# Fitting a helical minibinder to a mycobacterial PqqD family protein

How do you cover hydrophobic side chains when carboxylates sit right beside them? That was the problem posed by this site on a PqqD family protein from Mycobacteriaceae, whose strands and helical surface mixed nonpolar and acidic residues.

Target sequence: MASMLGSQVVHETIDGETVLINLATGSYYSLEGTAADLWSRLLAGEATADTAATLAAEHNGDAAAIEGTIAAFHQHLFEHGLIIAAPVPMPVSDSADLGTFQAPELHVYTDLREHLLADPVHDVDRETGWPAVAPER

Starting minibinder: NNKEMKKIKKMMEKLLYIIIELIKILLYLMENPNDEYEGKIQILIRLLQRALKEYIRLIREFKKLEENQ

In silico complex, binder last:
């Protein structure tokens, strides 16, 4: 479902890891396990409620809690420009049981911007407020 | 570990150059669409993502060595 992707986002899944880059920002990302699965289902056009129902059955968890967790993950993707539609806001239930479902994680890497700024024109971009950034720990 | 961390940084610097060049080429091709280049765009995306995956692996290895100091 290419209509879901941010206009300058490229991605590939290699050995169960989905690697993404937003070419507009230079930020790149890694998705593994739960996060990679949710990404694949999102691009396939699967509705969040259907994904949550499937995972709730598989993980013996509460479907509404899992749906809220998926929505929060989609919101995180949207905030990084990886998808173009904000999810319908659904608060994560603070008392709900996920069963064995592990919350997805979006690993974020922002160090390419530092290196792009440091190579031949870095002084100009320094005035725009792009700080020198150490690799994330 | 300090010698190994310097080796990893050198590998990352070489890979970074390749990643930046791939990004520049991809941005040009995607902004100047031409059906003739569709297959080339897919190959370049694959190369970029492989390079990024290796770069991420090196970051993780560097962090492990840092934690062991």
């Amino acid at each position: 479902m290419a209509s879901m992707l941010g206009s300058q986002v490229v991605h590939e899944t290699i050995d169960g890891e989905t690697v993404l880059i937003n070419l507009a920002t230079g930020s790149y990302y890694s998705l593994e396990g739960t996060a990679a699965d949710l990404w694949s289902r999102l691009l396939a056009g699967e509705a969040t409620a259907d994904t949550a129902a499937t995972l709730a059955a598989e993980h013996n968890g509460d479907a509404a809690a899992i749906e809220g967790t998926i929505a929060a993950f989609h919101q995180h993707l949207f905030e990084h420009g990886l998808i173009i539609a904000a999810p319908v806001p659904m608060p994560v239930s603070d008392s709900a049981d996920l069963g064995t479902f592990q919350a997805p994680e979006l690993h974020v890497y922002t160090d390419l911007r530092e290196h792009l700024l440091a190579d031949p024109v870095h002084d100009v971009d320094r005035e725009t407020g792009w700080p020198a950034v150490a690799p994330e720990r | 570990n300090n010698k190994e961390m310097k080796k990893i940084k050198k590998m990352m610097e070489k890979l970074l150059y390749i990643i930046i060049e791939l990004i520049k080429i991809l941005l040009y091709l995607m902004e100047n669409p031409n059906d003739e280049y569709e297959g080339k765009i897919q190959i370049l995306i694959r190369l970029l993502q492989r390079a990024l995956k290796e770069y991420i692996r090196l970051i993780r290895e560097f962090k492990k060595l840092e934690e062991n100091q």

Every structure here was predicted, and every binding outcome was inferred from those models, with nothing measured. A script made each candidate by editing the baseline, meaning the best design so far.

## The target's strands and helical patch

K53E reversed a charge on binder helix 2, where the lysine had paired with target E17, touched I14 and V19, and hydrogen-bonded to the I14 backbone. On a quick pass, it seemed to hurt predicted binding badly. No reliable pose emerged, though repulsion from target E17 was a plausible cause.

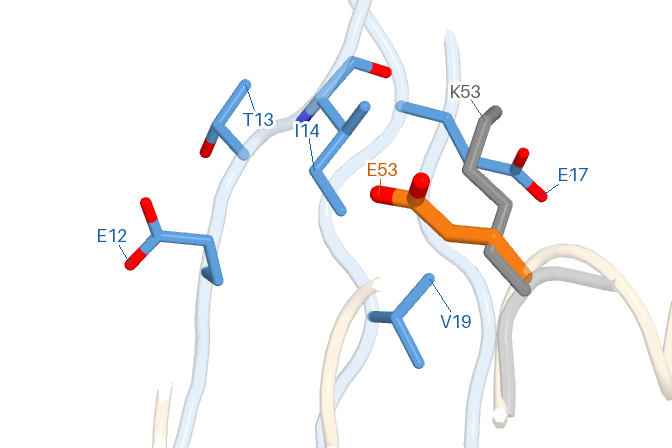
K53E laid onto the earlier pose near target I14, E17 and V19, with the old side chain gray, the new one orange and target residues blue. Only one of the repeated predictions is pictured each time, with dashes for its possible hydrogen bonds; the description keeps to bonds found in a majority of the models.

L16N replaced a helix 1 leucine that rested against target L112 and H115. When it was modeled, the complex was strongly destabilized. Asparagine only grazed those residues and target D111, suggesting that a polar amide covered this helical patch poorly.

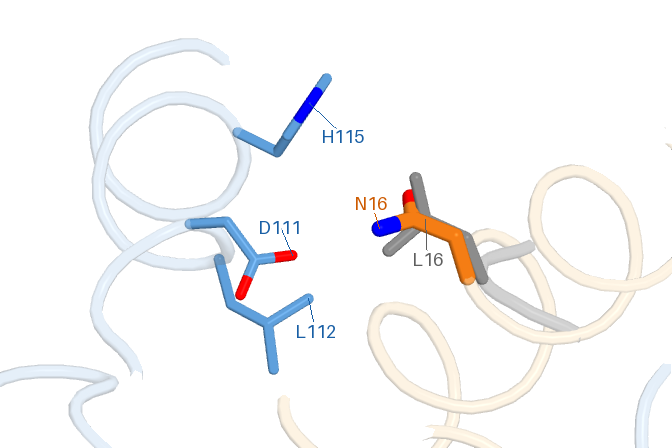
L16N near target D111, L112 and H115, with the old binder laid onto the new pose.

L27K and Q49Y came together. On helix 1, L27 had touched target L23; on helix 2, Q49 had lain against target V10, H11, E12 and V19, hydrogen-bonding to the V19 backbone. Predicted affinity came out ahead, and both edits entered the baseline. K27 kept the contact with target L23 and added a hydrogen bond to its backbone. Y49 covered target E12, I14 and V19 and hydrogen-bonded to the I14 and E17 backbones, while binder K53 let go of I14. Either edit could have supplied the gain.

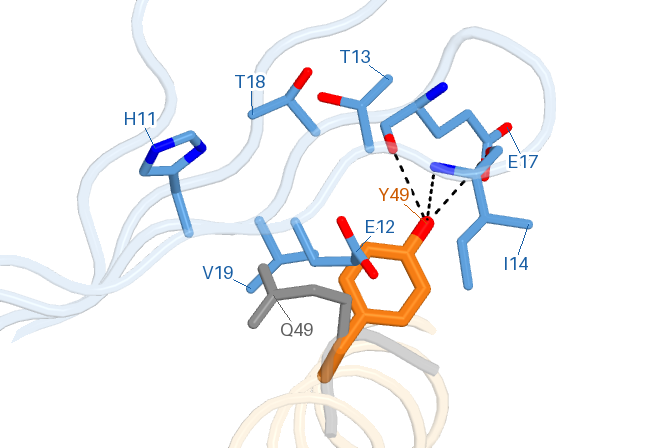
Q49Y among target E12, I14, E17 and V19.

## Nonpolar contacts on both binder helices

Y28E and I56D introduced two acids. Binder Y28 had only brushed target V124, whereas I56 had sat against the target's own Y28 and Y109. Predicted binding was, tentatively, much reduced. The binder could not be placed with confidence. Pressing a carboxylate against aromatic rings seemed the likelier problem, though neither edit was isolated.

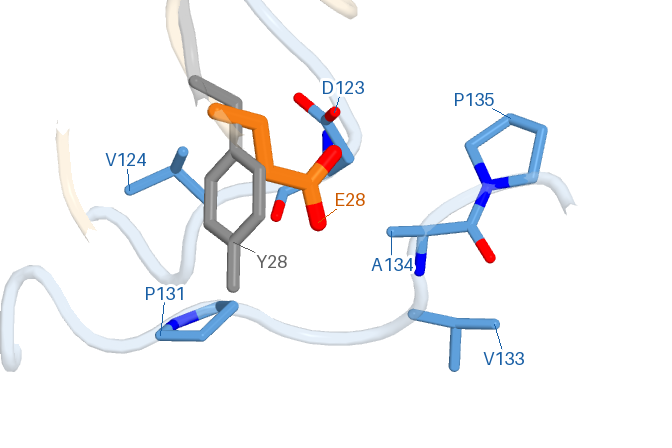
Binder Y28E laid onto the earlier pose near target D123, V124 and P131.

L16I and I23K altered helix 1, where L16 had met target H115 and I23 had covered target I21, L23 and L116. At first look, the pair seemed very damaging to modeled binding. I16 touched target L112 instead, while K23 lost target I21 and hydrogen-bonded to the L116 and A118 backbones. Binder I20 also lost target L116, so the new bonds perhaps could not repay the disturbed packing.

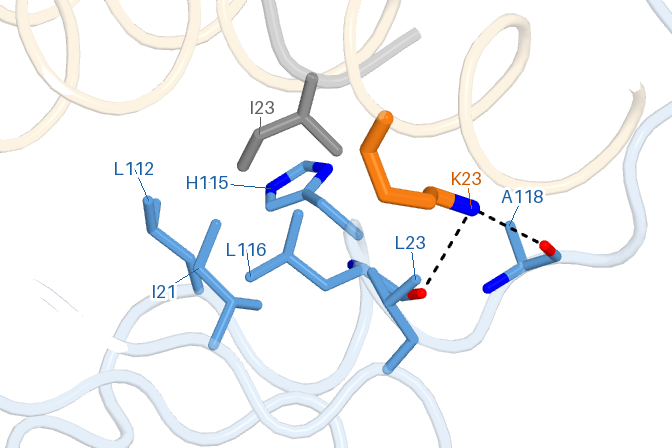
I23K beside target I21, L23, L116 and A118.

I20V and I56A shortened two isoleucines, the former touching target H115 and L116, the latter target Y28 and Y109. Once modeled, the complex was greatly destabilized, with no dependable pose. Both replacements were still nonpolar, which suggested that size mattered at one or both positions.

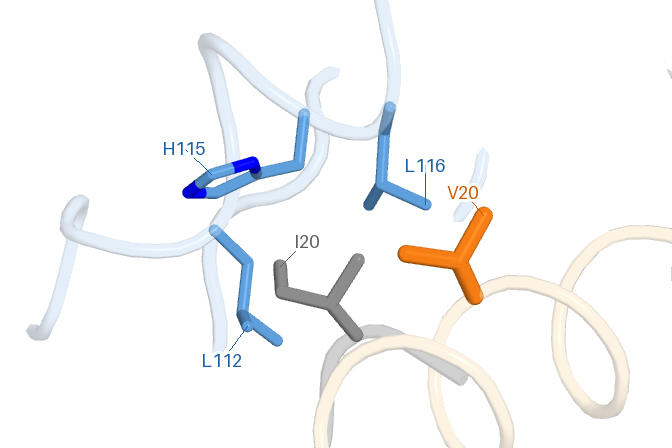
I20V beside target L112, H115 and L116.

## Charged contacts and the periphery

K24Y and K53E replaced lysines that had formed salt bridges with target D119 and E17, respectively. Computed affinity came out far behind the baseline. The binder adopted a different pose, with Y24 finding no lasting partner and E53 lying near the like charge of target E12. This fitted the earlier K53E result, leaving the cost of K24Y unclear.

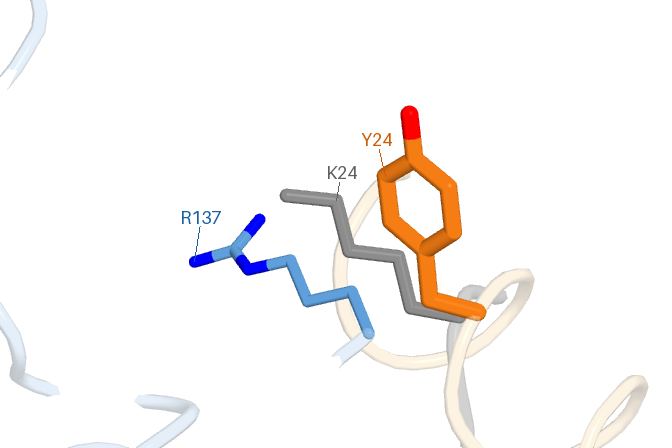
K24Y near target R137, with the old binder laid onto the new pose.

E4K reversed a charge early in helix 1, at a position without consistent target contact. Predicted binding was tentatively unchanged, and the edit was not kept. K4 found no steady partner either, probably because it lay too far from the target.

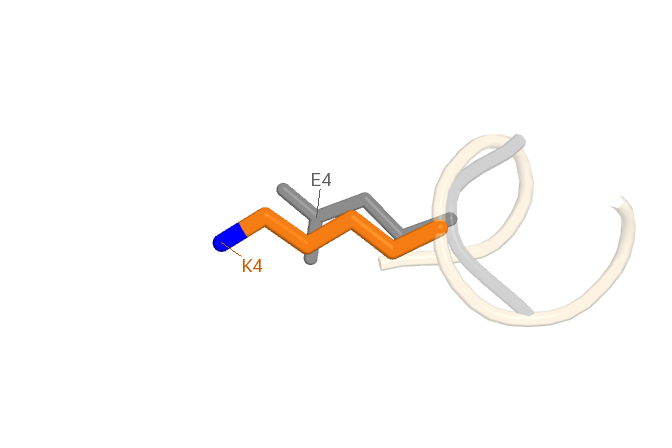
E4K with the old binder laid onto the new pose and no target residue close enough to draw.

I25Y and I59H changed a helix 1 residue without a regular partner and a helix 2 residue lying against target Y109. A quick pass suggested that they hurt predicted binding. Y25 stayed unengaged and H59 merely skimmed target D111, making the lost Y109 contact the more plausible explanation.

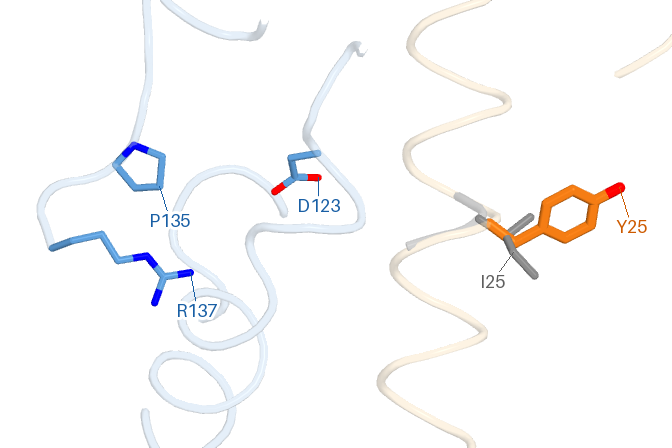
I25Y near target D123, P135 and R137.

## The strand face, the target's L23 loop and their surroundings

L26M and L52K replaced a leucine that grazed target L23 and another nestled against target V19, I21 and Y28. In the model, the complex was severely destabilized. No trustworthy pose remained; the cost of burying a charge at position 52 was a reasonable suspect, although L26M could have contributed.

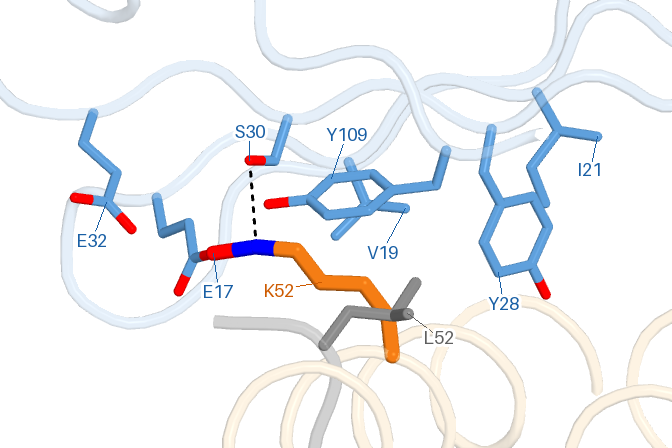
L52K beside target V19, I21 and Y28.

E21A removed a helix 1 acid that had no persistent target contact. Expected affinity came out about even, and the baseline stood. Alanine also stayed out of the interface, which probably explained the tolerance.

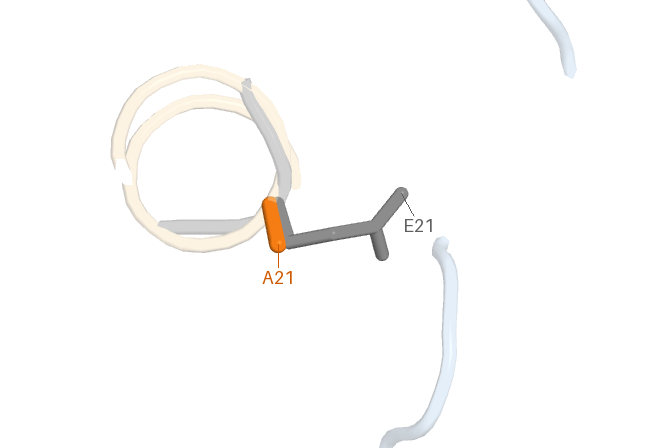
E21A with the old binder laid onto the new pose and no target residue within drawing range.

L26R and M30T changed binder L26, which had brushed target L23, and M30, which had covered target V10 and L23. Modeled binding appeared sharply reduced. R26 made only glancing contacts and T30 no stable ones. The pose shifted, and binder L16, I19 and I20 lost contacts on the target's helical patch, suggesting that this end of helix 1 helped seat the rest.

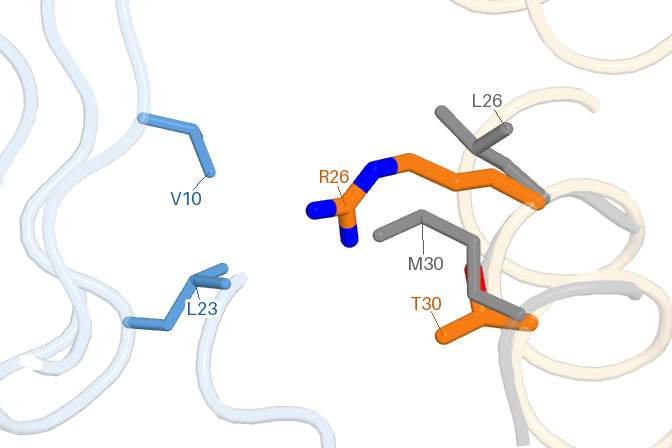
M30T and L26R near target V10 and L23, with the old binder laid onto the new pose.

K53R exchanged the lysine that paired with target E17 and touched V19. On a quick pass, the prediction seemed binding-neutral, so lysine stayed. Arginine lay against target E17 without a salt bridge; retaining positive charge there may have been enough.

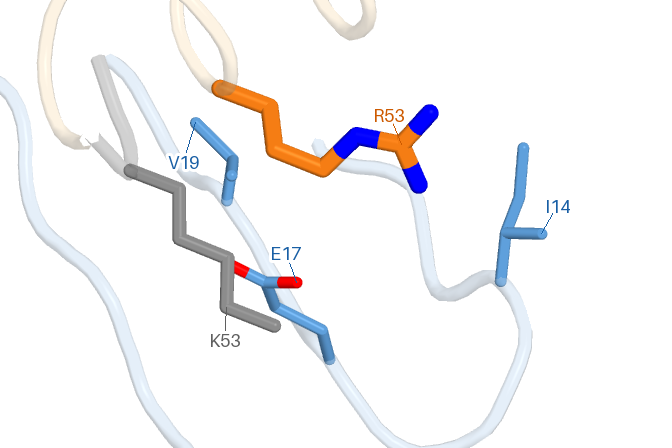
K53R beside target I14, E17 and V19.

L26I and I56L were swaps between isomers, where L26 had skimmed target L23 and I56 had met target Y28 and Y109. When they were modeled, the complex was strongly destabilized. I26 still skimmed target L23, and L56 kept both tyrosines while adding target V19. Those contacts did not explain the drop. Altered branching may have disturbed neighbors, since binder M30 lost target L23 and binder I59 lost target Y109.

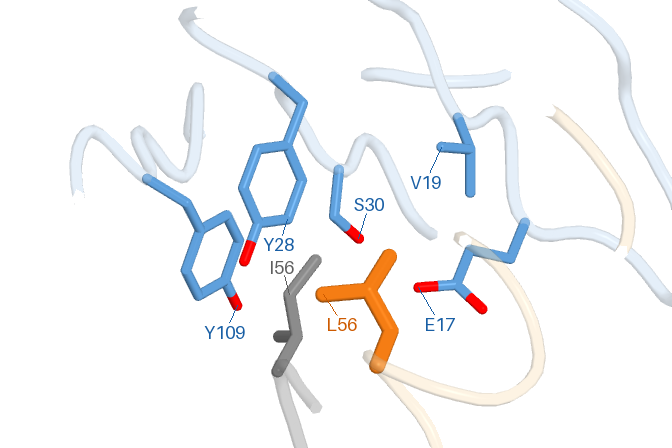
I56L among target V19, Y28 and Y109.

## Around target V10 and Y28

Y49L replaced the tyrosine that covered target E12, I14 and V19 and hydrogen-bonded to the I14 and E17 backbones. Predicted affinity came out ahead, making this the baseline. In a shifted pose, leucine touched target V10, H11, E12, V19 and L20. Binder R50 gained a salt bridge to target E12 and contact with I14, while binder K53 recovered its bond to the I14 backbone. The smaller nonpolar residue perhaps let its neighbors settle in, outweighing the lost tyrosine bonds and some lost packing elsewhere.

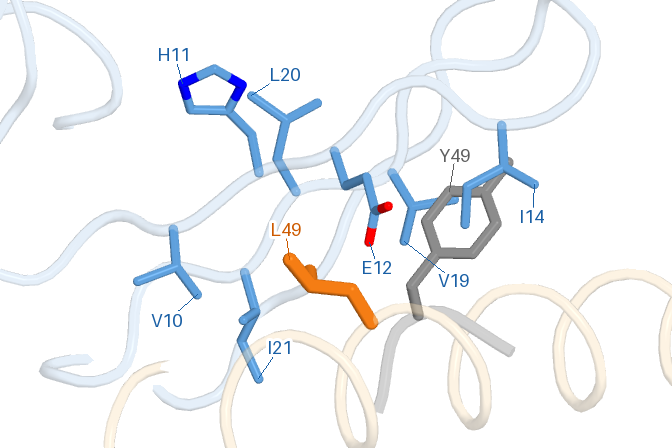
Y49L among target V10, H11, E12, V19 and L20.

I23P and Y55L affected both helices. I23 had covered target I21, L23 and L116, while Y55 had leaned on target Y28 and hydrogen-bonded to D111. Predicted binding was, provisionally, far weaker. The pose moved, leaving P23 in faint contact with target L23 and Y28, and L55 with target L112. Proline may have distorted helix 1, and leucine lacked the hydrogen-bonding hydroxyl, but their effects could not be separated.

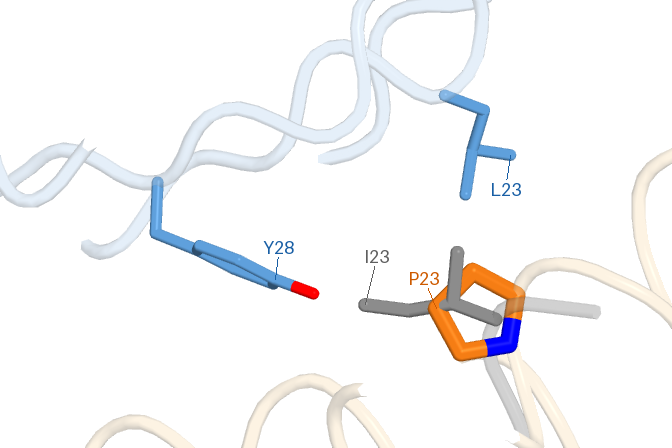
I23P near target L23 and Y28, with the old binder laid onto the new pose.

I45V trimmed a helix 2 residue resting on target V10. At first look, it seemed neutral for computed binding and was not carried forward. Valine still reached target V10, so the extra carbon appeared dispensable.

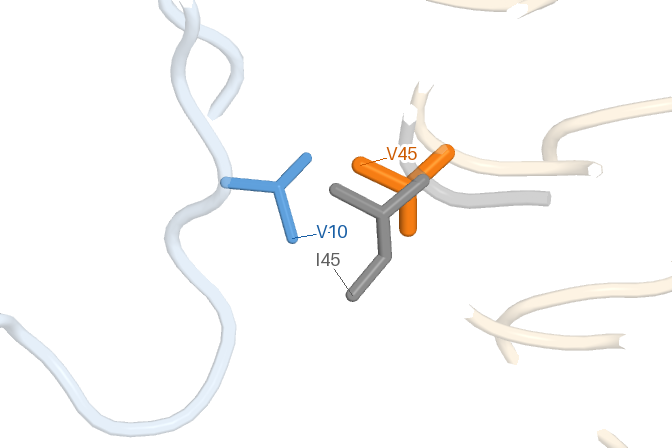
I45V beside target V10.

## What the site asked of a binder

The best design carried L27K and Q49L, the latter reached by way of tyrosine, and was predicted to bind far better than the start.

Final sequence: NNKEMKKIKKMMEKLLYIIIELIKILKYLMENPNDEYEGKIQILIRLLLRALKEYIRLIREFKKLEENQ

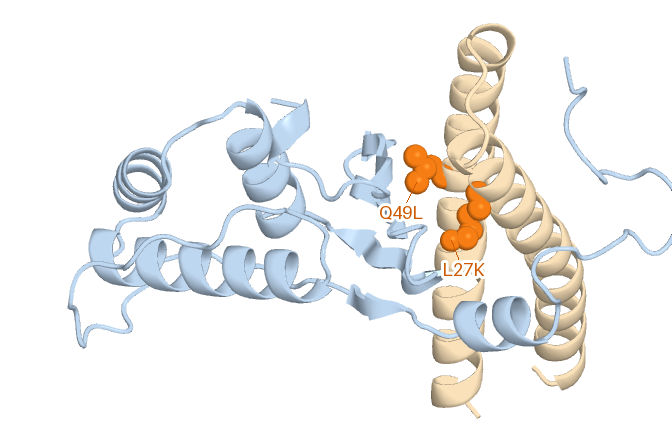
The whole final complex, with the target pale blue, the binder pale orange and side chains that differ from the start as orange spheres.

The predictions favored a nonpolar face spanning both binder helices. L16, I19 and I20 covered the target's helical patch, while I23 and M30 met target L23. Along the target's strands, the models favored leucine at binder position 49, alongside L52, Y55, I56 and I59. Support for most of these came from paired edits or contacts alone; single edits showed that position 16 preferred leucine to asparagine, 49 preferred leucine to tyrosine, and 45 accepted valine.

Around that face, the predictions favored positive side chains near the target's acids, most clearly lysine or arginine at binder position 53 beside target E17. In the final model, binder R46 and R50 also paired with target E12, binder R60 with target E17 and E32, and binder K24 with target D119 and D123.

The models argued against an acid at position 53 and, with the uncertainty of paired edits, against charges within the nonpolar face, proline in helix 1, and shrinking or reshaping closely fitted residues such as I56.